Mutations at the interface between an antibody Fv and DivK

The starting design is an antibody Fv that rests against the bacterial polar-differentiation response regulator DivK, chiefly through CDR-H3 of VH and CDR-L2 of VL. All structures and binding outcomes described here are computed predictions, not measurements.

Target sequence: MSDNYTPYALVADDDVIIRMDAVDILETAGFRVKEASNVEEALELLESDADRFQLLFTDVQMPPSELTGFDLAHKCSKNWPHISILIASGMMLPGENDLPDGAVFVRKPFSAKVVYDHLQVILPDGKKPEPLKTMAS

Starting design: VH: QVQLVQSGAEVKKPGASVKVSCKASGYTFTDYYINWVRQAPGQGLEWMGDINPKNGKTQYDKKFQGRVTMTRDTSISTAYMELSRLRSDDTAVYYCARGGSKNKPFKAFAVWGQGTTVTVSS VL: DIQMTQSPSFLSASVGDRVTITCRASQGISNKLAWYQQKPEKAPKRLIYAAFILQSGVPSRFSGSGSGTEFTLTISSLQPEDFATYYCQQDYSTPYTFGQGTKLEIK

The predicted pose of the binder on its target:
Amino acid sequence: MSDNYTPYALVADDDVIIRMDAVDILETAGFRVKEASNVEEALELLESDADRFQLLFTDVQMPPSELTGFDLAHKCSKNWPHISILIASGMMLPGENDLPDGAVFVRKPFSAKVVYDHLQVILPDGKKPEPLKTMAS
Amino acid sequence: QVQLVQSGAEVKKPGASVKVSCKASGYTFTDYYINWVRQAPGQGLEWMGDINPKNGKTQYDKKFQGRVTMTRDTSISTAYMELSRLRSDDTAVYYCARGGSKNKPFKAFAVWGQGTTVTVSS
Amino acid sequence: DIQMTQSPSFLSASVGDRVTITCRASQGISNKLAWYQQKPEKAPKRLIYAAFILQSGVPSRFSGSGSGTEFTLTISSLQPEDFATYYCQQDYSTPYTFGQGTKLEIK
């Protein structure tokens, strides 16, 4: 069952290079990845197909949107609680109320190892793709 | 904003019971376990038990089994802890804390109530 | 029941020092370990969970590491507001036991 599990992840980041790096990291972990370049595009993908997604990996600042990755994460947590949330945070760390419950953050720049270590924590048993599970050993 | 607000301080005599309330706000009450932790003066933290607010099922530390009852009222998003047959060494600050969700792999306590001082003296 | 043992129980340090507190579990608990800070007459505040995940709103000078039975909390450059009592807690299985605490004082 879980050995052939290939869940979807959504990457939201306005920087093409950082977004491509995140996509590569998550594909190597065994996810199928959809991309968004802003908060509005990410919300459209979630509203149309949330049941397929198990992970949201979002940047905080995604101009020109007035909404941030914190706003996206809060909406995601409220509307689609099955989706685990990882936030990429720049120089300023998230404040006490910036993250919804259960969401975690990584600092930019992030390595593949840092992302995988956080994914081991936030993804429920049975929701981890097989390549990710193998990395835990 | 997620918050847990506890009832006020209590002074009790040995042999009595105390019931502490913990009102939750800012989240869906039935999605997270409520834990109870106590701390005697100058001492460390001691886990007492938890309750699943959705179904009312409880787990108690064996030290308190038979003396503690944890309940909840989902209509007012409130958890309760009752400790009976009080002794002087039950004098402590009692905390409620929001624990894990059924859907998340970690269970440690991010949100704590302010604490309720219970003093047991003759 | 899983016993949690912290060391040291008491630590005196100066502002700017690197401080390390250790916590040992009586059996393997994977990464199911949290660290809390408690100041006098206040509820504990979670700093770290899952052994290494920093709670939002917690300064980056705090870090956690370890897995299995041995865990550390590190403060890379001690600040005046860090003088408090620190607790580890396992959340692997009930009862979710705490370490006995480490009181950190200014030298």

Numbering is sequential along each chain and follows no antibody scheme. VH R98 forms a salt bridge with target D101, while VH P105 and F106 cover a hydrophobic patch around target V121 and I122. VL A50, F52 and I53 also converge on target V121, and VL G57 makes a backbone hydrogen bond with target P94. Each candidate derives from the best design so far, called the parent.

The first candidate changes Y to R at VH position 32, which grazes target D101, and F to I at VL position 52, which lies against target D117, H118 and V121. The predicted effect on binding, judged against the parent, is a reduction. No reliable pose emerges, so the cause is uncertain, and neither mutation is kept.

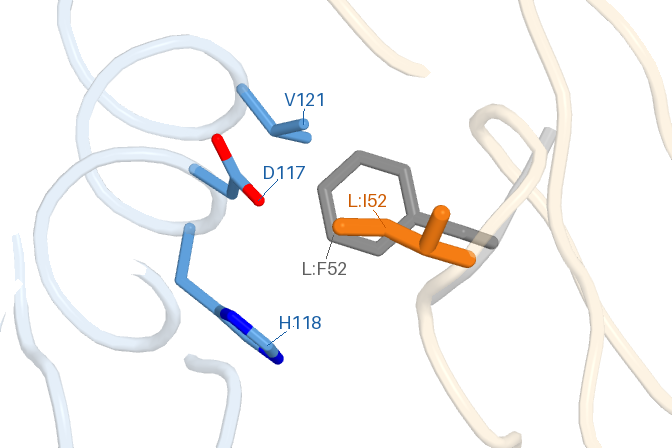
F to I at VL position 52 near target D117, H118 and V121, with the old side chain gray, the new one orange and target residues blue. Throughout, dashed lines are the polar contacts of just the one model drawn; the discussion ignores those that don't recur across predictions.

The next candidate changes I to V at VL position 53, which contacts target V104, H118 and V121, and S to Y at VL position 56, which contacts target L99. Once these are introduced, the modelled interaction weakens, and the parent stands. The binder cannot be placed with confidence; either lost packing or added bulk could be responsible.

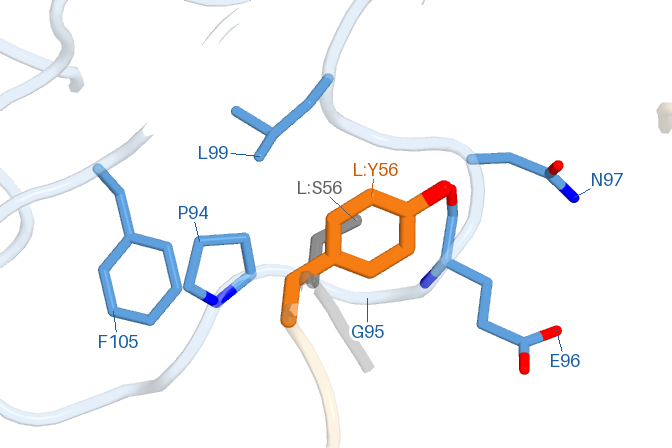
S to Y at VL position 56, with target P94 to N97, L99 and F105.

Three VH mutations follow: D to N at position 31, N to F at 103 and A to H at 110. Of the old residues, only N103 reaches the target, brushing its P124. Together they enhance predicted affinity and are carried forward. VH F103 packs against target P81 and H82, VH H110 hydrogen bonds to target D101, and VH K104 bonds to the target P81 backbone. These gains plausibly outweigh the packing lost between VL and target F105 and H118.

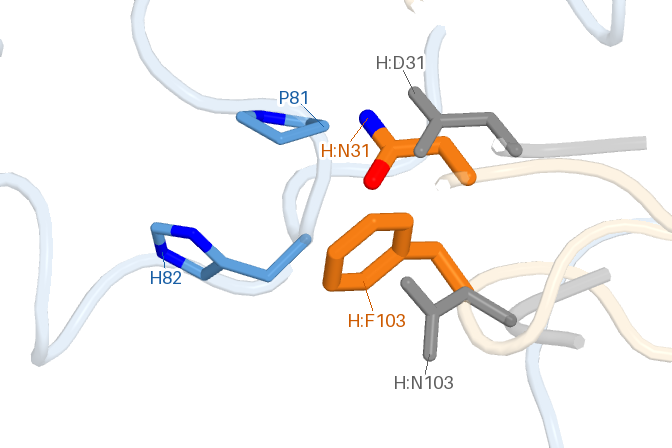
N to F at VH position 103 and D to N at VH position 31, with target P81 and H82.

Another candidate changes F to N at VH position 103, K to Q at VH position 104 and F to K at VL position 52. The old VH pair engages target P81 and H82, and the VL ring covers target D117 and V121. The set is predicted to be strongly affinity-reducing and is dropped. No dependable pose results, but removing two aromatic contacts is a likely cost.

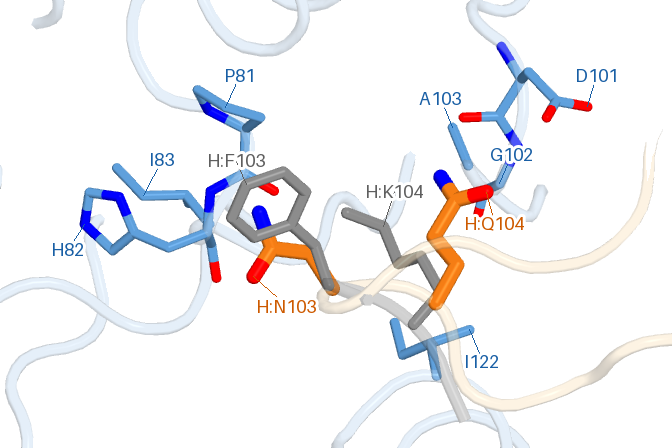
K to Q at VH position 104 and F to N at VH position 103, laid onto the parent's pose near target P81 to I83.

At VL position 31, which lightly touches target V121, N is changed to K. The computed effect on binding is an improvement, giving a new parent. Lysine touches V121 just as lightly, but VL F52 regains target H118, so the benefit may be indirect.

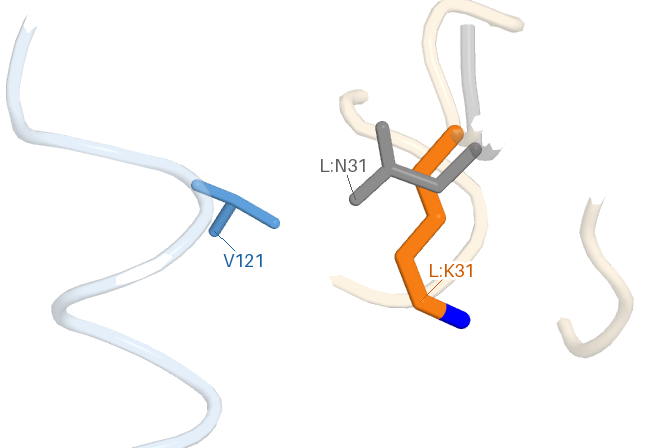
N to K at VL position 31, with target V121.

N to D at VH position 55 alters a CDR-H2 residue with no stable target contact. Once it is introduced, the predicted interaction persists essentially unaltered, and the parent is retained. Aspartate also stays clear of the target, which probably explains the tolerance.

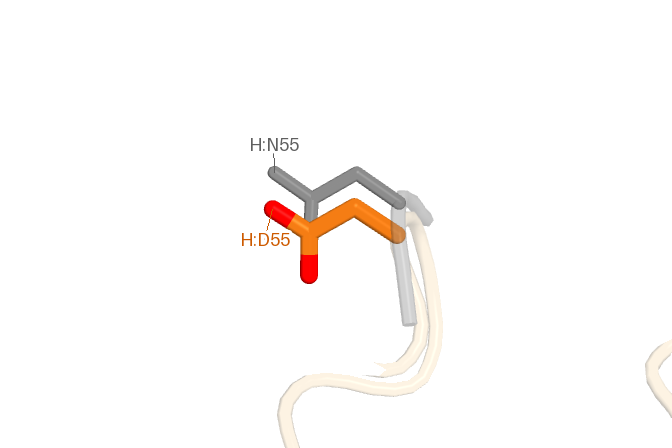
N to D at VH position 55, with no target residue close enough to draw.

K to Y at VL position 31 revisits the residue skimming target V121. The mutation sharply reduces predicted affinity and is discarded. Tyrosine actually packs against V121, so the contacts do not explain the loss, although a rigid ring may fit this edge poorly.

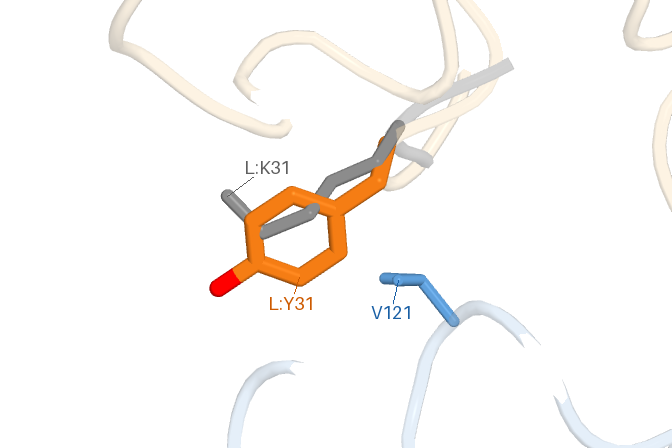
K to Y at VL position 31, with target V121.

The next candidate changes K to L at VH position 104, which bonds to the backbone of target P81 and I83, and F to I at VH position 106, which rests on target V121. The pair is computed to be affinity-enhancing and is kept. VH L104 packs against target H82 and P124, whereas VH I106 only brushes target V121 and I122, and VL S56 loses a bond to the target E96 backbone. The new nonpolar packing may compensate, though neither mutation is tested alone.

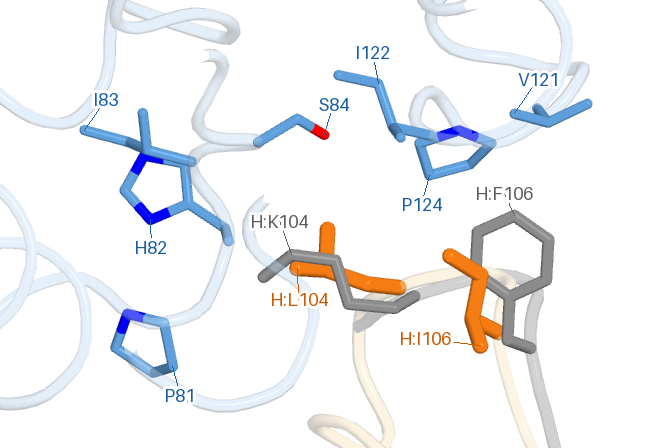
K to L at VH position 104 and F to I at VH position 106, with target P81 to S84, V121, I122 and P124.

N to D at VH position 52, which has no steady target contact, accompanies S to N at VH position 101, which bonds to the target P81 backbone. Their predicted effect on binding is an improvement, and both enter the parent. VH N101 keeps the bond and also packs against P81, a plausible source of the gain, though the added charge could contribute.

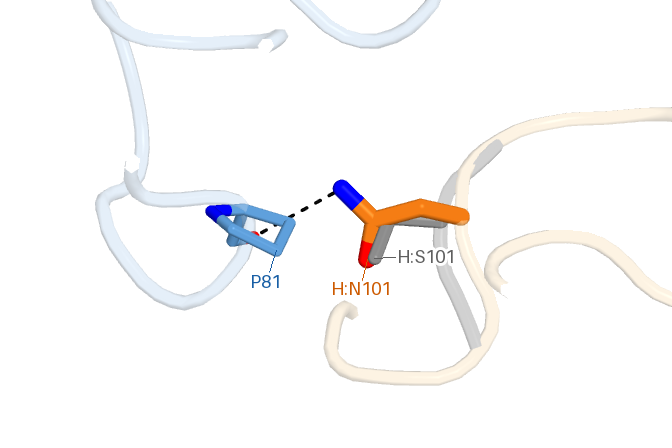
S to N at VH position 101, with target P81.

One candidate combines N to Y at VH position 31, S to T at VL position 30 and K to S at VL position 31. In the parent, VH N31 grazes target P81, VL S30 has no stable contact, and VL K31 now packs against target V121. With these introduced, the modelled interaction remains much the same, so none is adopted. VH Y31 gains packing on P81 while VL S31 eases away from V121, changes that may cancel or simply matter little.

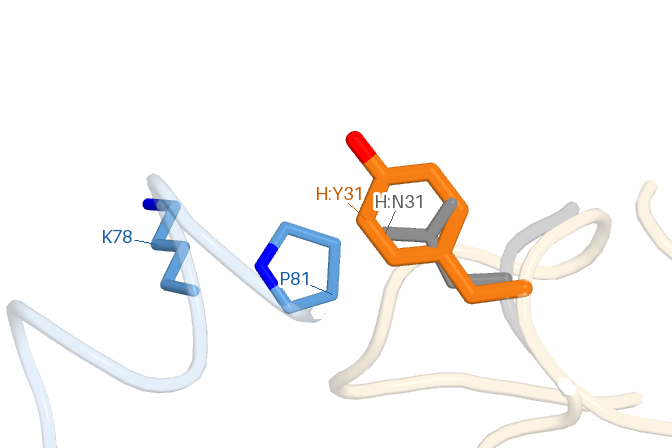
N to Y at VH position 31, with target K78 and P81.

A to L at VL position 50 is paired with S to G at VL position 56. The alanine contacts target V121; the serine rests on target P94 and L99 and bonds to the target G95 backbone. The pair reduces predicted affinity and is rejected. Leucine still meets V121 and VH I106 gains target G102, but glycine only skims the target loop and VL F52 loses target D117. A looser CDR-L2 is a reasonable inference.

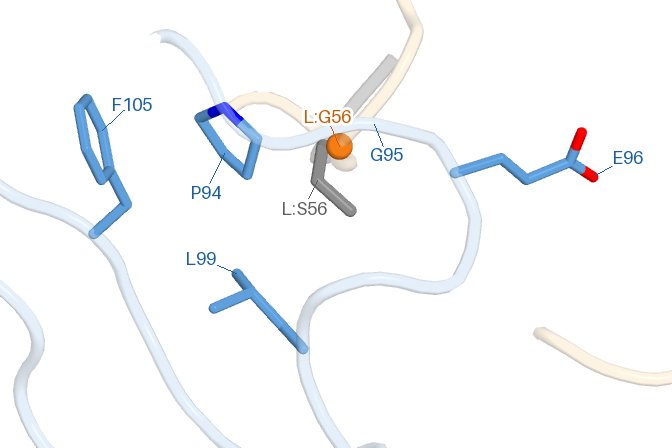
S to G at VL position 56, with target P94 to E96, L99 and F105.

N to Y at VH position 31 is then tried alone, replacing the asparagine that grazes target P81. It is predicted to be affinity-neutral, and the parent stays. The ring again lies against P81, suggesting that this extra contact adds little.

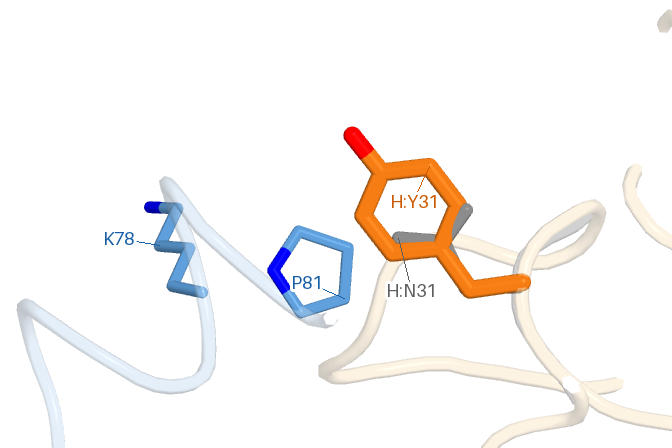
The single mutation N to Y at VH position 31, with target K78 and P81.

Next come G to H at VH position 99, which lightly touches target D101, and F to V at VH position 103, which covers target P81. The computed effect on binding is a large reduction, and both are discarded. Histidine gains no firmer contact, valine merely brushes target P81, H82 and P124, and VH N101 loses its bond to the P81 backbone. Either losing the ring or replacing a flexible glycine could unsettle CDR-H3.

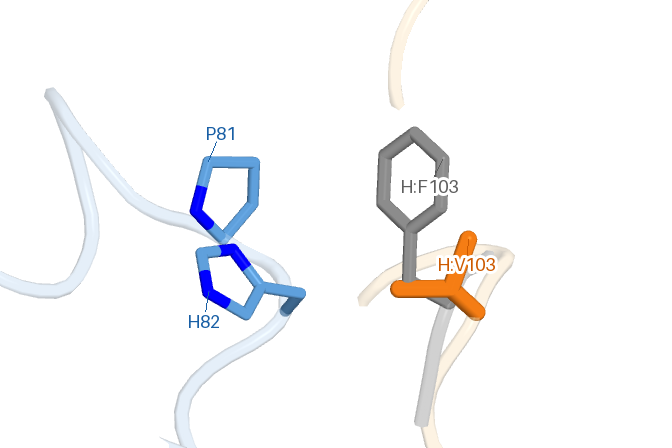
F to V at VH position 103, with target P81 and H82.

I to D at VH position 106 replaces a residue in slight contact with target V121 and I122. Once it is introduced, the predicted interaction weakens greatly, so isoleucine remains. There is no trustworthy pose, but a carboxylate would probably be costly to desolvate beside this hydrophobic patch, which accepts phenylalanine and isoleucine.

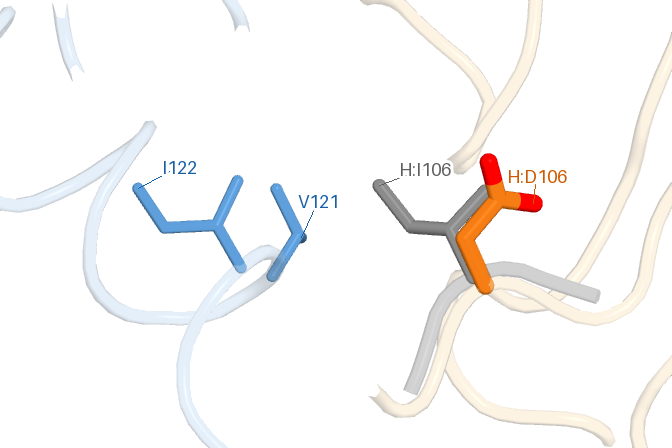
I to D at VH position 106, laid onto the parent's pose beside target V121 and I122.

P to V at VH position 105 alters the residue seated on target I122, L123 and P124. This mutation markedly reduces predicted affinity and is not kept. Valine preserves those contacts, but neighbouring VH L104 loses target P124, suggesting that proline's constrained backbone helps position the loop.

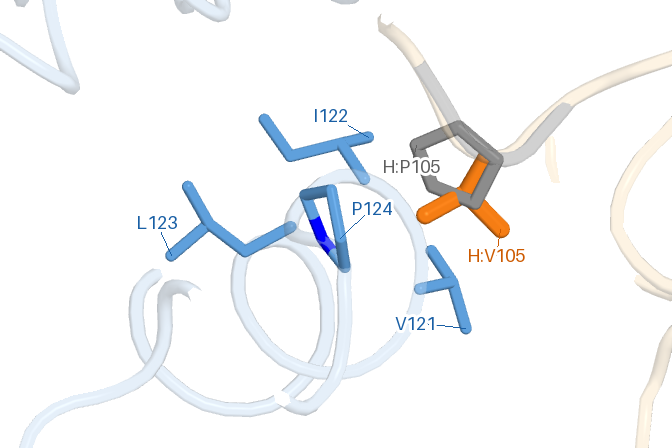
P to V at VH position 105, with target V121 to P124.

Y to P at VL position 49 replaces a framework residue that bonds to the target A103 backbone and rests on target V104. The mutation is modelled as affinity-enhancing and is adopted. Proline makes no lasting target contact, while VH L104 gains packing against target I83. Removing the ring may let the Fv settle differently, although the contacts explain this only partly.

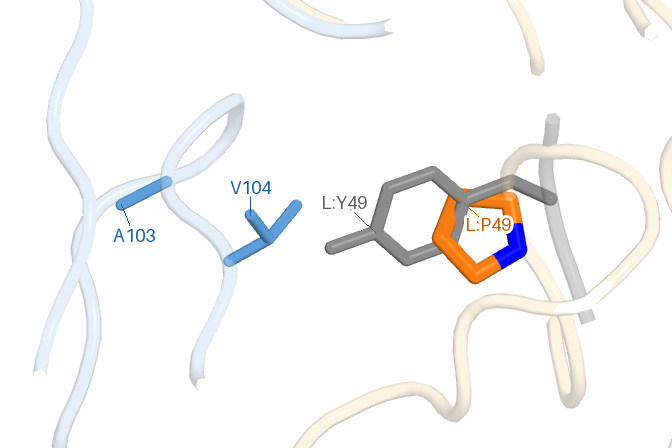
Y to P at VL position 49, with target A103 and V104.

This candidate is the best overall, with a confidently modelled interface and far better predicted binding than the start. It carries the new residues N31, D52, N101, F103, L104, I106 and H110 in VH, and K31 and P49 in VL.

Final design: VH: QVQLVQSGAEVKKPGASVKVSCKASGYTFTNYYINWVRQAPGQGLEWMGDIDPKNGKTQYDKKFQGRVTMTRDTSISTAYMELSRLRSDDTAVYYCARGGNKFLPIKAFHVWGQGTTVTVSS VL: DIQMTQSPSFLSASVGDRVTITCRASQGISKKLAWYQQKPEKAPKRLIPAAFILQSGVPSRFSGSGSGTEFTLTISSLQPEDFATYYCQQDYSTPYTFGQGTKLEIK

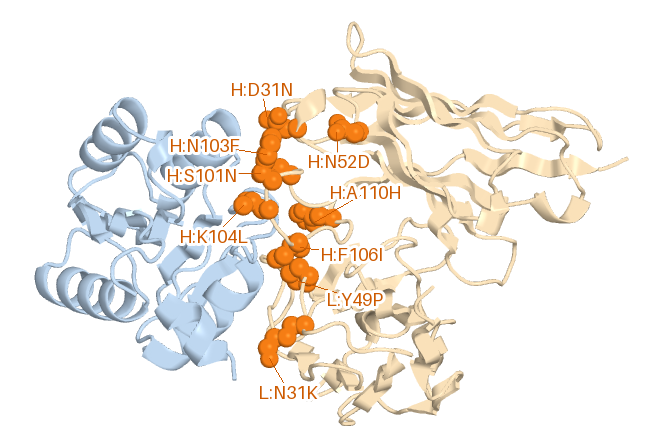
The final complex, with the target pale blue, the binder pale orange and side chains that differ from the start as orange spheres.

Against DivK, the predictions favor a largely nonpolar CDR-H3 tip: in VH, an aromatic ring at 103 on target P81, leucine at 104 between target H82 and P124, proline at 105, and a hydrophobic residue at 106 beside target V121. Polar contacts flank it, with VH N101 bonding to the target P81 backbone, and VH R98 and VL R46 forming salt bridges with target D101, though neither arginine is varied. In VL, they favor substantial hydrophobic side chains at 52 and 53 against target H118 and V121, serine at 56 beside target P94 and G95, and proline over tyrosine at 49. Several of these preferences rest on combined mutations. The clearest choices to avoid, each tested alone, are aspartate at VH 106, valine at VH 105 and tyrosine at VL 31.